Nanobody design against a Bacillus sporulation sigma factor-processing peptidase

Target, the peptidase or one domain of it: MGTSIYCNSAIGELLQNARECCDNVQLKTKKGLSKYLGITHERLTRIESGLSKPEFELAMDWCHATGAKLNQEAIKHVYGVGLPPTDPRLTQDVNLQLMNYIKQAEEGIAAAKEIMNLQVTTRSWKHDEK

Starting binder, numbered sequentially rather than by an antibody scheme: QVQLVESGGGLVQPGGRLRLSCAASGFDSPIISMQWYRQSPGTERELVAAINLRTNRTDYGDSVKGRFTISRDNAKTTVYLEMNSLKPEDTATYYCSAFTILGEYWGRGTQVTVSS

Computed backbone of the complex, before any changes:
């Protein structure tokens, strides 16, 4: 249960948001998107739940198919790939939106940890502090 | 006229191999992905394998991972299912399907029987 599970949760939340916000009604469903991507419904569910990390190419195809440009950039940051260090077309507004997305994902992870801590008396597994 | 034609089914001993083919023709819209499903009497259809035709990404049901391989012929929109290490529980009717922006299409199926 290492730190990779929490990183997978952030990736899963970004990809789920990309699907749920998609304007294409076929791709908005897990069934439709999994068929589009050529993966099983079960694998798509595990990815969104943070139980499985998708390959980078799958994550990019997912964001491309759903039109989720900001999610795509946030995921590139999480994978440590792809943003040119000095791309001037990445404005302060885009950077702030990406950071906001990442912060929302981190807050979701923190909330899950608090629920787990309440279930395990007072002992916490303190993976992150905020 | 839209057609999906499966072939290659048959009777095989446990541990044996088969190669199924699904030939797609007559589609007006591009095929985005193709899948193999199977169904035994009294059960729900089960996804066996899927392939995205744009990227060649593949995925498999847990019961067949490592034994089955889906692939495609680039020239003719034909998809294959290589089935190795066959088990009696693989006995089923195998169906090919194609996913397009207009909907999902199905073949008539081909029977695979693995007799112990």
């Amino acid at each position: 249960m290492g730190t990779s599970i929490y990183c997978n949760s952030a990736i899963g939340e970004l990809l789920q948001n990309a699907r749920e916000c998609c304007d294409n009604v076929q791709l908005k469903t897990k069934k439709g998107l999994s068929k589009y991507l050529g993966i099983t419904h079960e694998r798509l569910t595990r990815i969104e739940s943070g139980l499985s990390k998708p390959e980078f190419e799958l994550a990019m195809d997912w964001c491309h198919a759903t039109g989720a440009k900001l999610n795509q950039e946030a995921i590139k940051h999480v994978y440590g790939v792809g943003l040119p260090p000095t791309d001037p077309r990445l404005t302060q507004d885009v950077n702030l939106q990406l950071m906001n997305y990442i912060k929302q994902a981190e807050e979701g992870i923190a909330a899950a940890k608090e629920i787990m801590n309440l279930q395990v008396t007072t002992r916490s597994w303190k993976h992150d502090e905020k | 006229q839209v057609q999906l034609v499966e072939s290659g089914g048959g009777l095989v001993q446990p541990g044996g191999r088969l190669r199924l083919s699904c030939a797609a023709s007559g589609f007006d819209s591009p095929i985005i992905s193709m899948q193999w499903y199977r169904q035994s009497p009294g059960t729900e259809r089960e996804l066996v394998a899927a392939i995205n035709l744009r990227t060649n990404r593949t995925d498999y049901g847990d019961s067949v991972k490592g034994r089955f391989t889906i692939s495609r012929d680039n020239a003719k929109t034909t998809v294959y299912l290589e089935m190795n290490s066959l088990k009696p529980e693989d006995t089923a009717t195998y169906y090919c399907s194609a996913f397009t922006i207009l909907g999902e299409y199905w073949g008539r199926g081909t029977q695979v029987t693995v007799s112990s």

All structures and binding effects described here are computed, not measured.

What does R57S/T58I do to the binder? R57 hydrogen-bonds to the backbone of target L37, lies against L58 and D61, and forms a salt bridge with D61; T58 only grazes target G38. The pair is predicted to be strongly deleterious. No reliable pose emerges, plausibly because serine lacks arginine's reach and charge, though the two replacements are not separated.

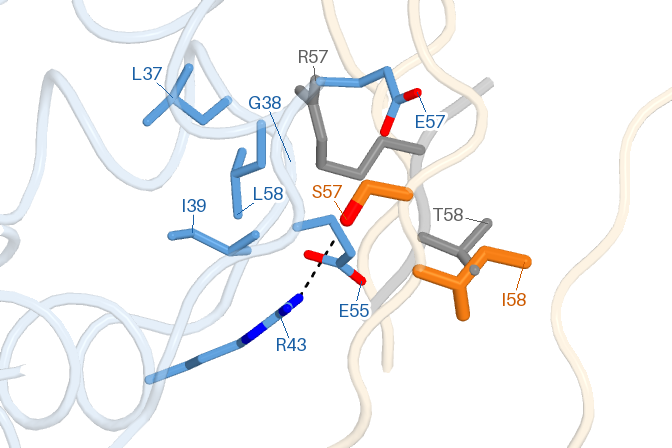
R57S/T58I near target L37, G38 and L58, with old side chains gray, new ones orange and target residues blue. Here and below, any dashes link polar atoms that lie close in one sampled model; only those that persist from model to model count as bonds in the text.

How does R54L/R57L/E104T fare? Binder R54 and R57 both form salt bridges with target D61, and E104 forms one with target K35. Predicted affinity decreases sharply. The binder has no dependable placement, probably because uncharged side chains cannot preserve those pairings.

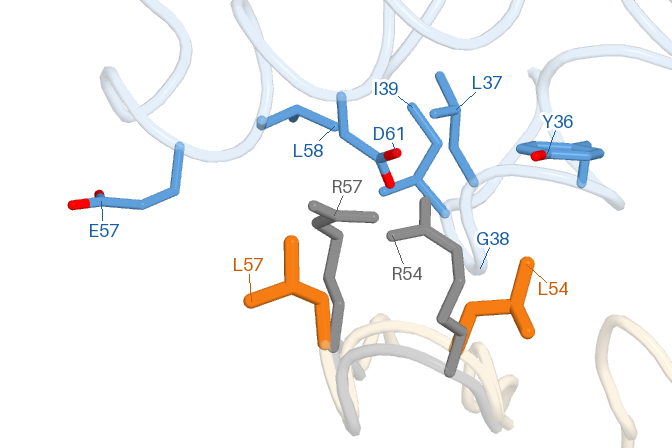
R54L and R57L, overlaid on the earlier pose, near target L37, L58 and D61.

What about N52Q? In CDR2, N52 hydrogen-bonds to the backbone of target Y36 and rests against L37. The variant is predicted to bind more tightly and becomes the incumbent. Glutamine keeps these contacts and also reaches target G38, so its extra methylene seems to improve the fit where the helix gives way to a loop.

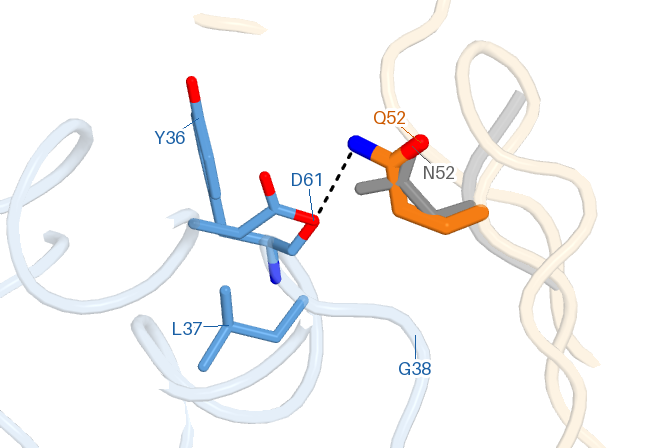
N52Q beside target Y36, L37 and G38.

Does I101L matter? In the incumbent's CDR3, I101 only brushes target Q26. The replacement is predicted to be neutral and is not kept. Leucine settles against target Y36, but that contact brings no evident gain here.

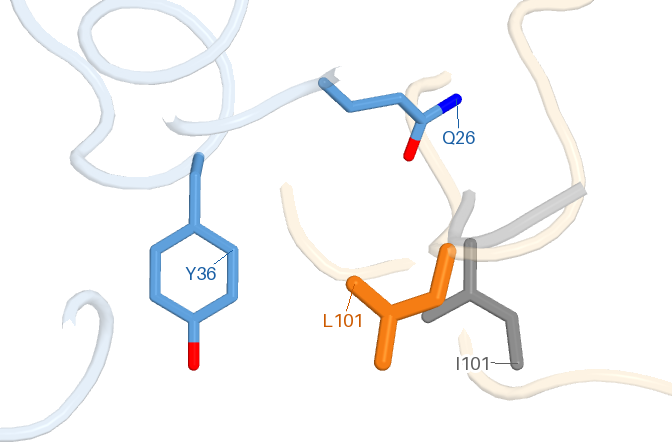
I101L with target Q26 and Y36.

What follows from Q35Y/F99L? Binder Q35 makes marginal contact with target K35, while F99 lies against target Q26, G32, K35 and Y36. The pair is expected to reduce affinity greatly. The pose becomes uncertain; losing the broad phenylalanine ring, crowding by the tyrosine, or both could be responsible.

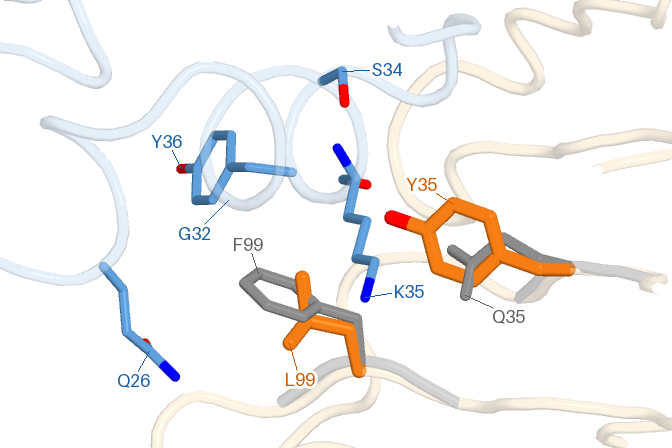
Q35Y/F99L, overlaid on the earlier pose, near target Q26, G32, K35 and Y36.

How does CDR3 respond to T100R/I101F/L102E? Each of the old residues barely reaches target Q26. Predicted affinity increases, and all three replacements are carried forward. F101 sits against target Q26, L27 and Y36 and hydrogen-bonds to Q26 through its backbone, while R100 stays peripheral and E102 has no lasting contact. Fuller coverage of this partly hydrophobic patch may explain the gain, but the trial does not isolate it.

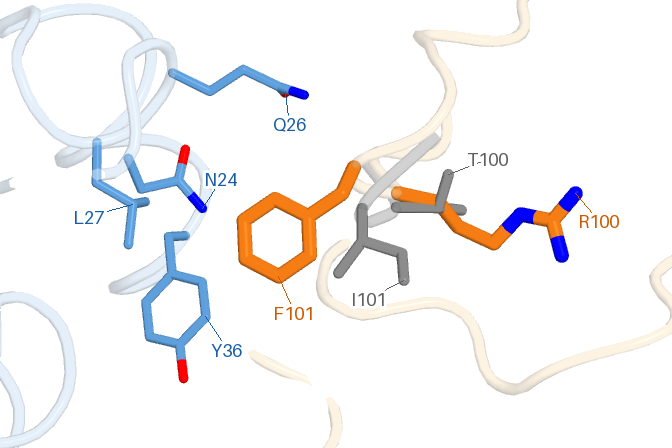
T100R and I101F near target Q26, L27 and Y36.

What happens with T58S/F101L? Binder T58 skims target G38, and F101 has the contacts just described. The variant is predicted to bind better and takes over as incumbent. S58 still skims G38, while L101 keeps target L27 and Y36 but gives up Q26. An aromatic ring thus appears unnecessary, although the contacts do not explain the gain.

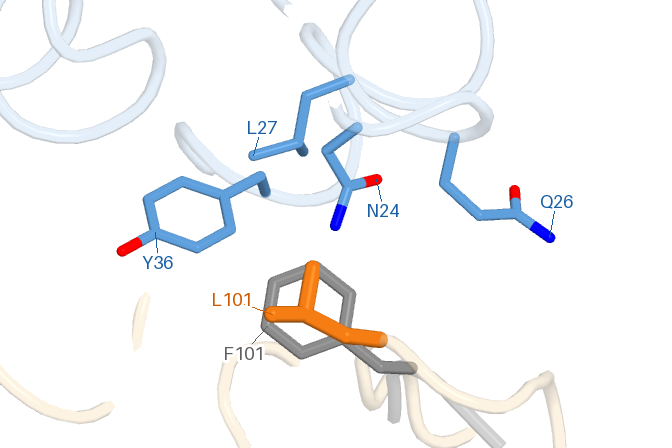
F101L with target Q26, L27 and Y36.

What does R57L do alone? Binder R57 now lies against target I39 and L58, still bonding to the L37 backbone and pairing with D61. The replacement is predicted to be severely deleterious. No trustworthy pose remains, suggesting that hydrophobic bulk cannot stand in for arginine's polar, charged tip.

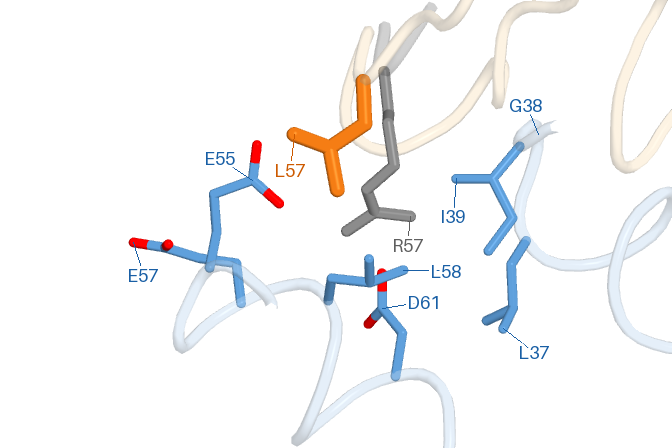
R57L near target L37, I39, L58 and D61.

Where does I32V/S58I lead? In CDR1, I32 rests on target Y36, while binder S58 hardly meets target G38. The pair is predicted to bind more weakly. Both contacts persist, and binder L101 gains a backbone hydrogen bond to target Q26. The shorter valine may cover Y36 less well, or isoleucine may suit position 58 poorly.

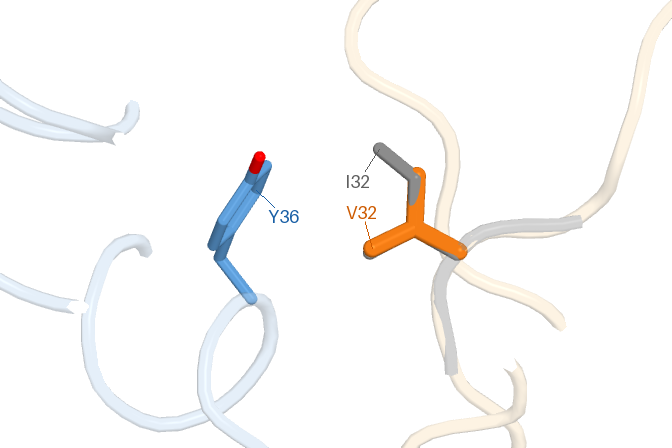
I32V beside target Y36.

What is the effect of R57N? The arginine in question engages target L37, I39, L58 and D61. Predicted affinity falls steeply. N57 hydrogen-bonds to target E55 instead, and the pose shifts: binder S33 and Q35 gain hydrogen bonds to the target backbone, but Q52 loses its hold on Y36, L37 and G38. A short neutral amide apparently cannot anchor the original arrangement.

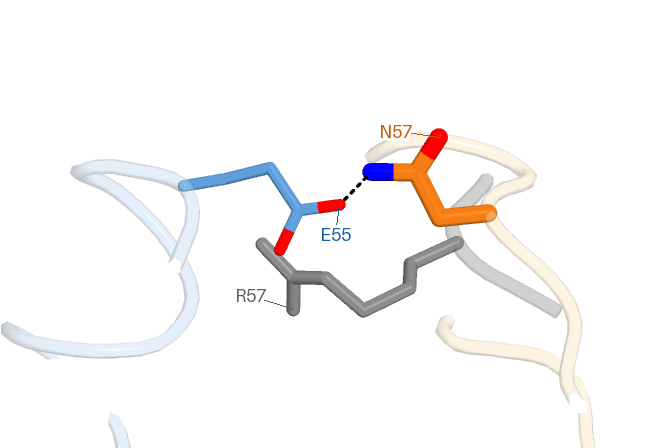
R57N with target E55, the old binder overlaid on the new pose.

How does A50V/I51K/R57K compare? Binder A50 sits against target G38, I51 grazes it, and R57 links the L37 backbone with D61. The variant is predicted to bind far worse. V50 adds contact with target I39, K51 makes no stable contact, and K57 only skims the surface, without the hydrogen bond or salt bridge. Positive charge alone may be insufficient at 57, though the other replacements could contribute.

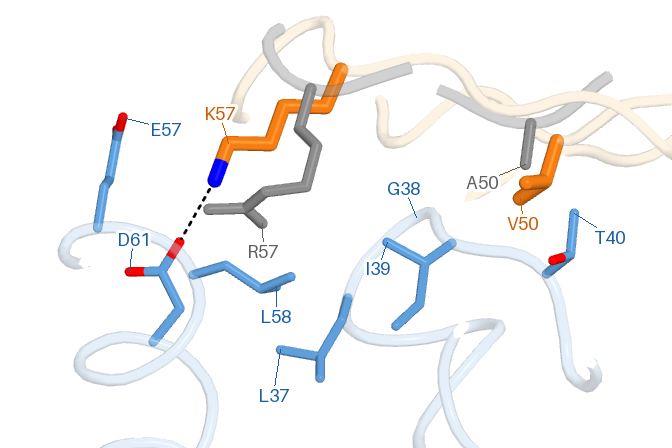
A50V and R57K near target L37, G38, I39 and D61.

What comes of I32M? Binder I32 leans on the target's Y36. The replacement is expected to reduce affinity. Methionine keeps that contact, and L101 again gains a backbone hydrogen bond to target Q26, so the contacts do not account for the loss. As with valine, the shape may fit less well than isoleucine's.

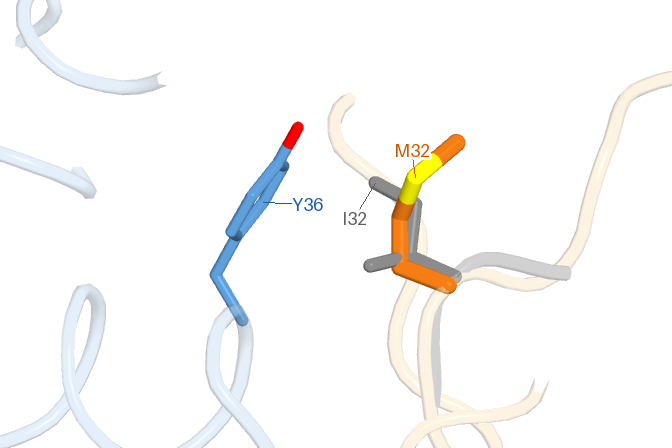
I32M beside target Y36.

And A50N? The binder's alanine offers just a methyl group to target G38. This replacement is predicted to be beneficial and joins the incumbent. N50 retains G38 and hydrogen-bonds to the backbones of target S34, K35 and I39, while binder R57 gains a salt bridge with target E55. The amide probably satisfies exposed backbone groups at the helix end, which alanine cannot do.

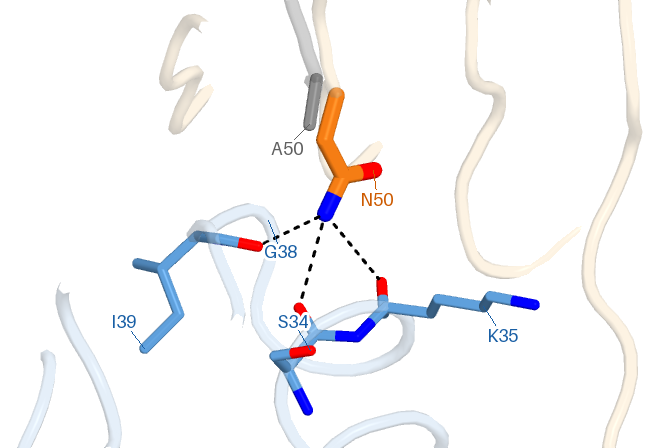
A50N among target S34, K35, G38 and I39.

What results from N50A/Q52N/L101I? Binder N50 and Q52 bond to the target backbone around G38, and L101 touches target L27 and Y36. The variant is predicted to bind much more weakly. A50 lacks the hydrogen bonds, N52 no longer reaches G38, and I101 trades L27 for a backbone bond to Q26. Binder R57 also loses target E55, and F99 loses target G32. Undoing two individually favorable replacements likely explains much of the drop.

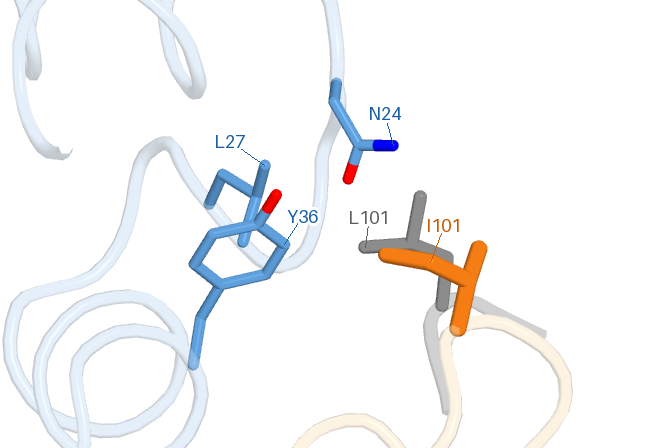
L101I near target N24, L27 and Y36.

What does Q35R bring? Binder Q35 lies at the edge of contact with target K35. Predicted affinity decreases greatly. No credible pose is found. Since the tyrosine-containing variant also lost its pose, space here may be tight, and arginine would additionally put a positive charge near the target's lysine.

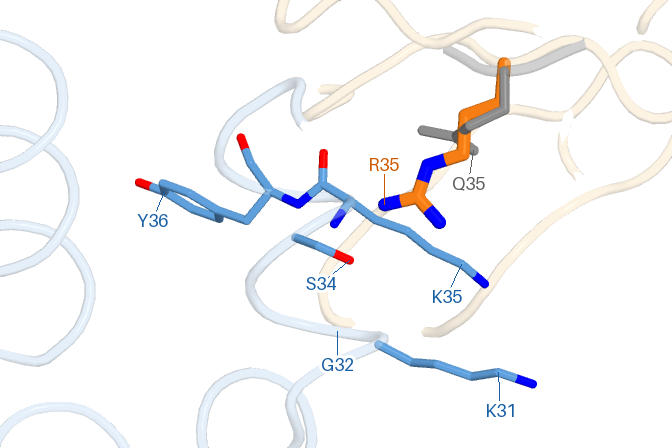
Q35R, overlaid on the earlier pose, near target S34, K35 and Y36.

The best design carries A50N/N52Q/T58S/T100R/I101L/L102E and is predicted to bind far better than the start, with a confidently modelled interface: QVQLVESGGGLVQPGGRLRLSCAASGFDSPIISMQWYRQSPGTERELVANIQLRTNRSDYGDSVKGRFTISRDNAKTTVYLEMNSLKPEDTATYYCSAFRLEGEYWGRGTQVTVSS

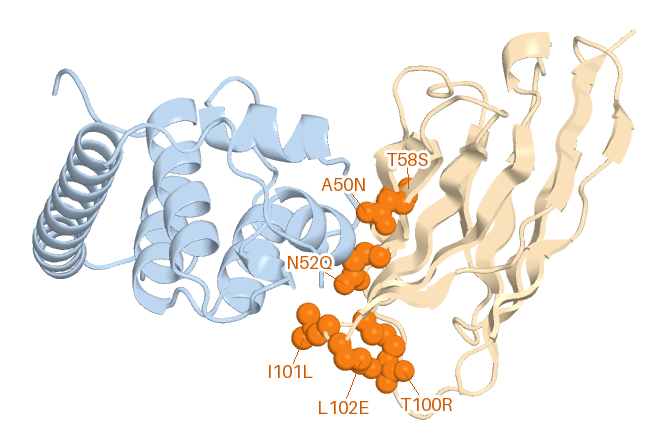
The final complex, with the target pale blue, the binder pale orange and side chains that differ from the start as orange spheres.

So what does this target want from a binder? The predictions favor amides that meet the target backbone from S34 to I39: asparagine at binder position 50 and glutamine at 52. They favor arginine at 57, reaching target L37, E55 and D61; every variant without it is predicted to bind far worse. Around target Y36 they favor hydrophobic side chains, namely I32, F99 and L101, though the evidence for the latter two comes from combined replacements.

Binder R54 and E104 supply matching charges for target D61 and K35, but neither is tested alone. Binder S33 bonds to the backbone of target K35, and L47 and D59 engage target T40, all untested. The predictions argue against replacing R57, resizing I32, or putting a large or positive side chain at binder position 35. Binder K65 remains near the like-charged target R46, a possible repulsion that no trial addresses.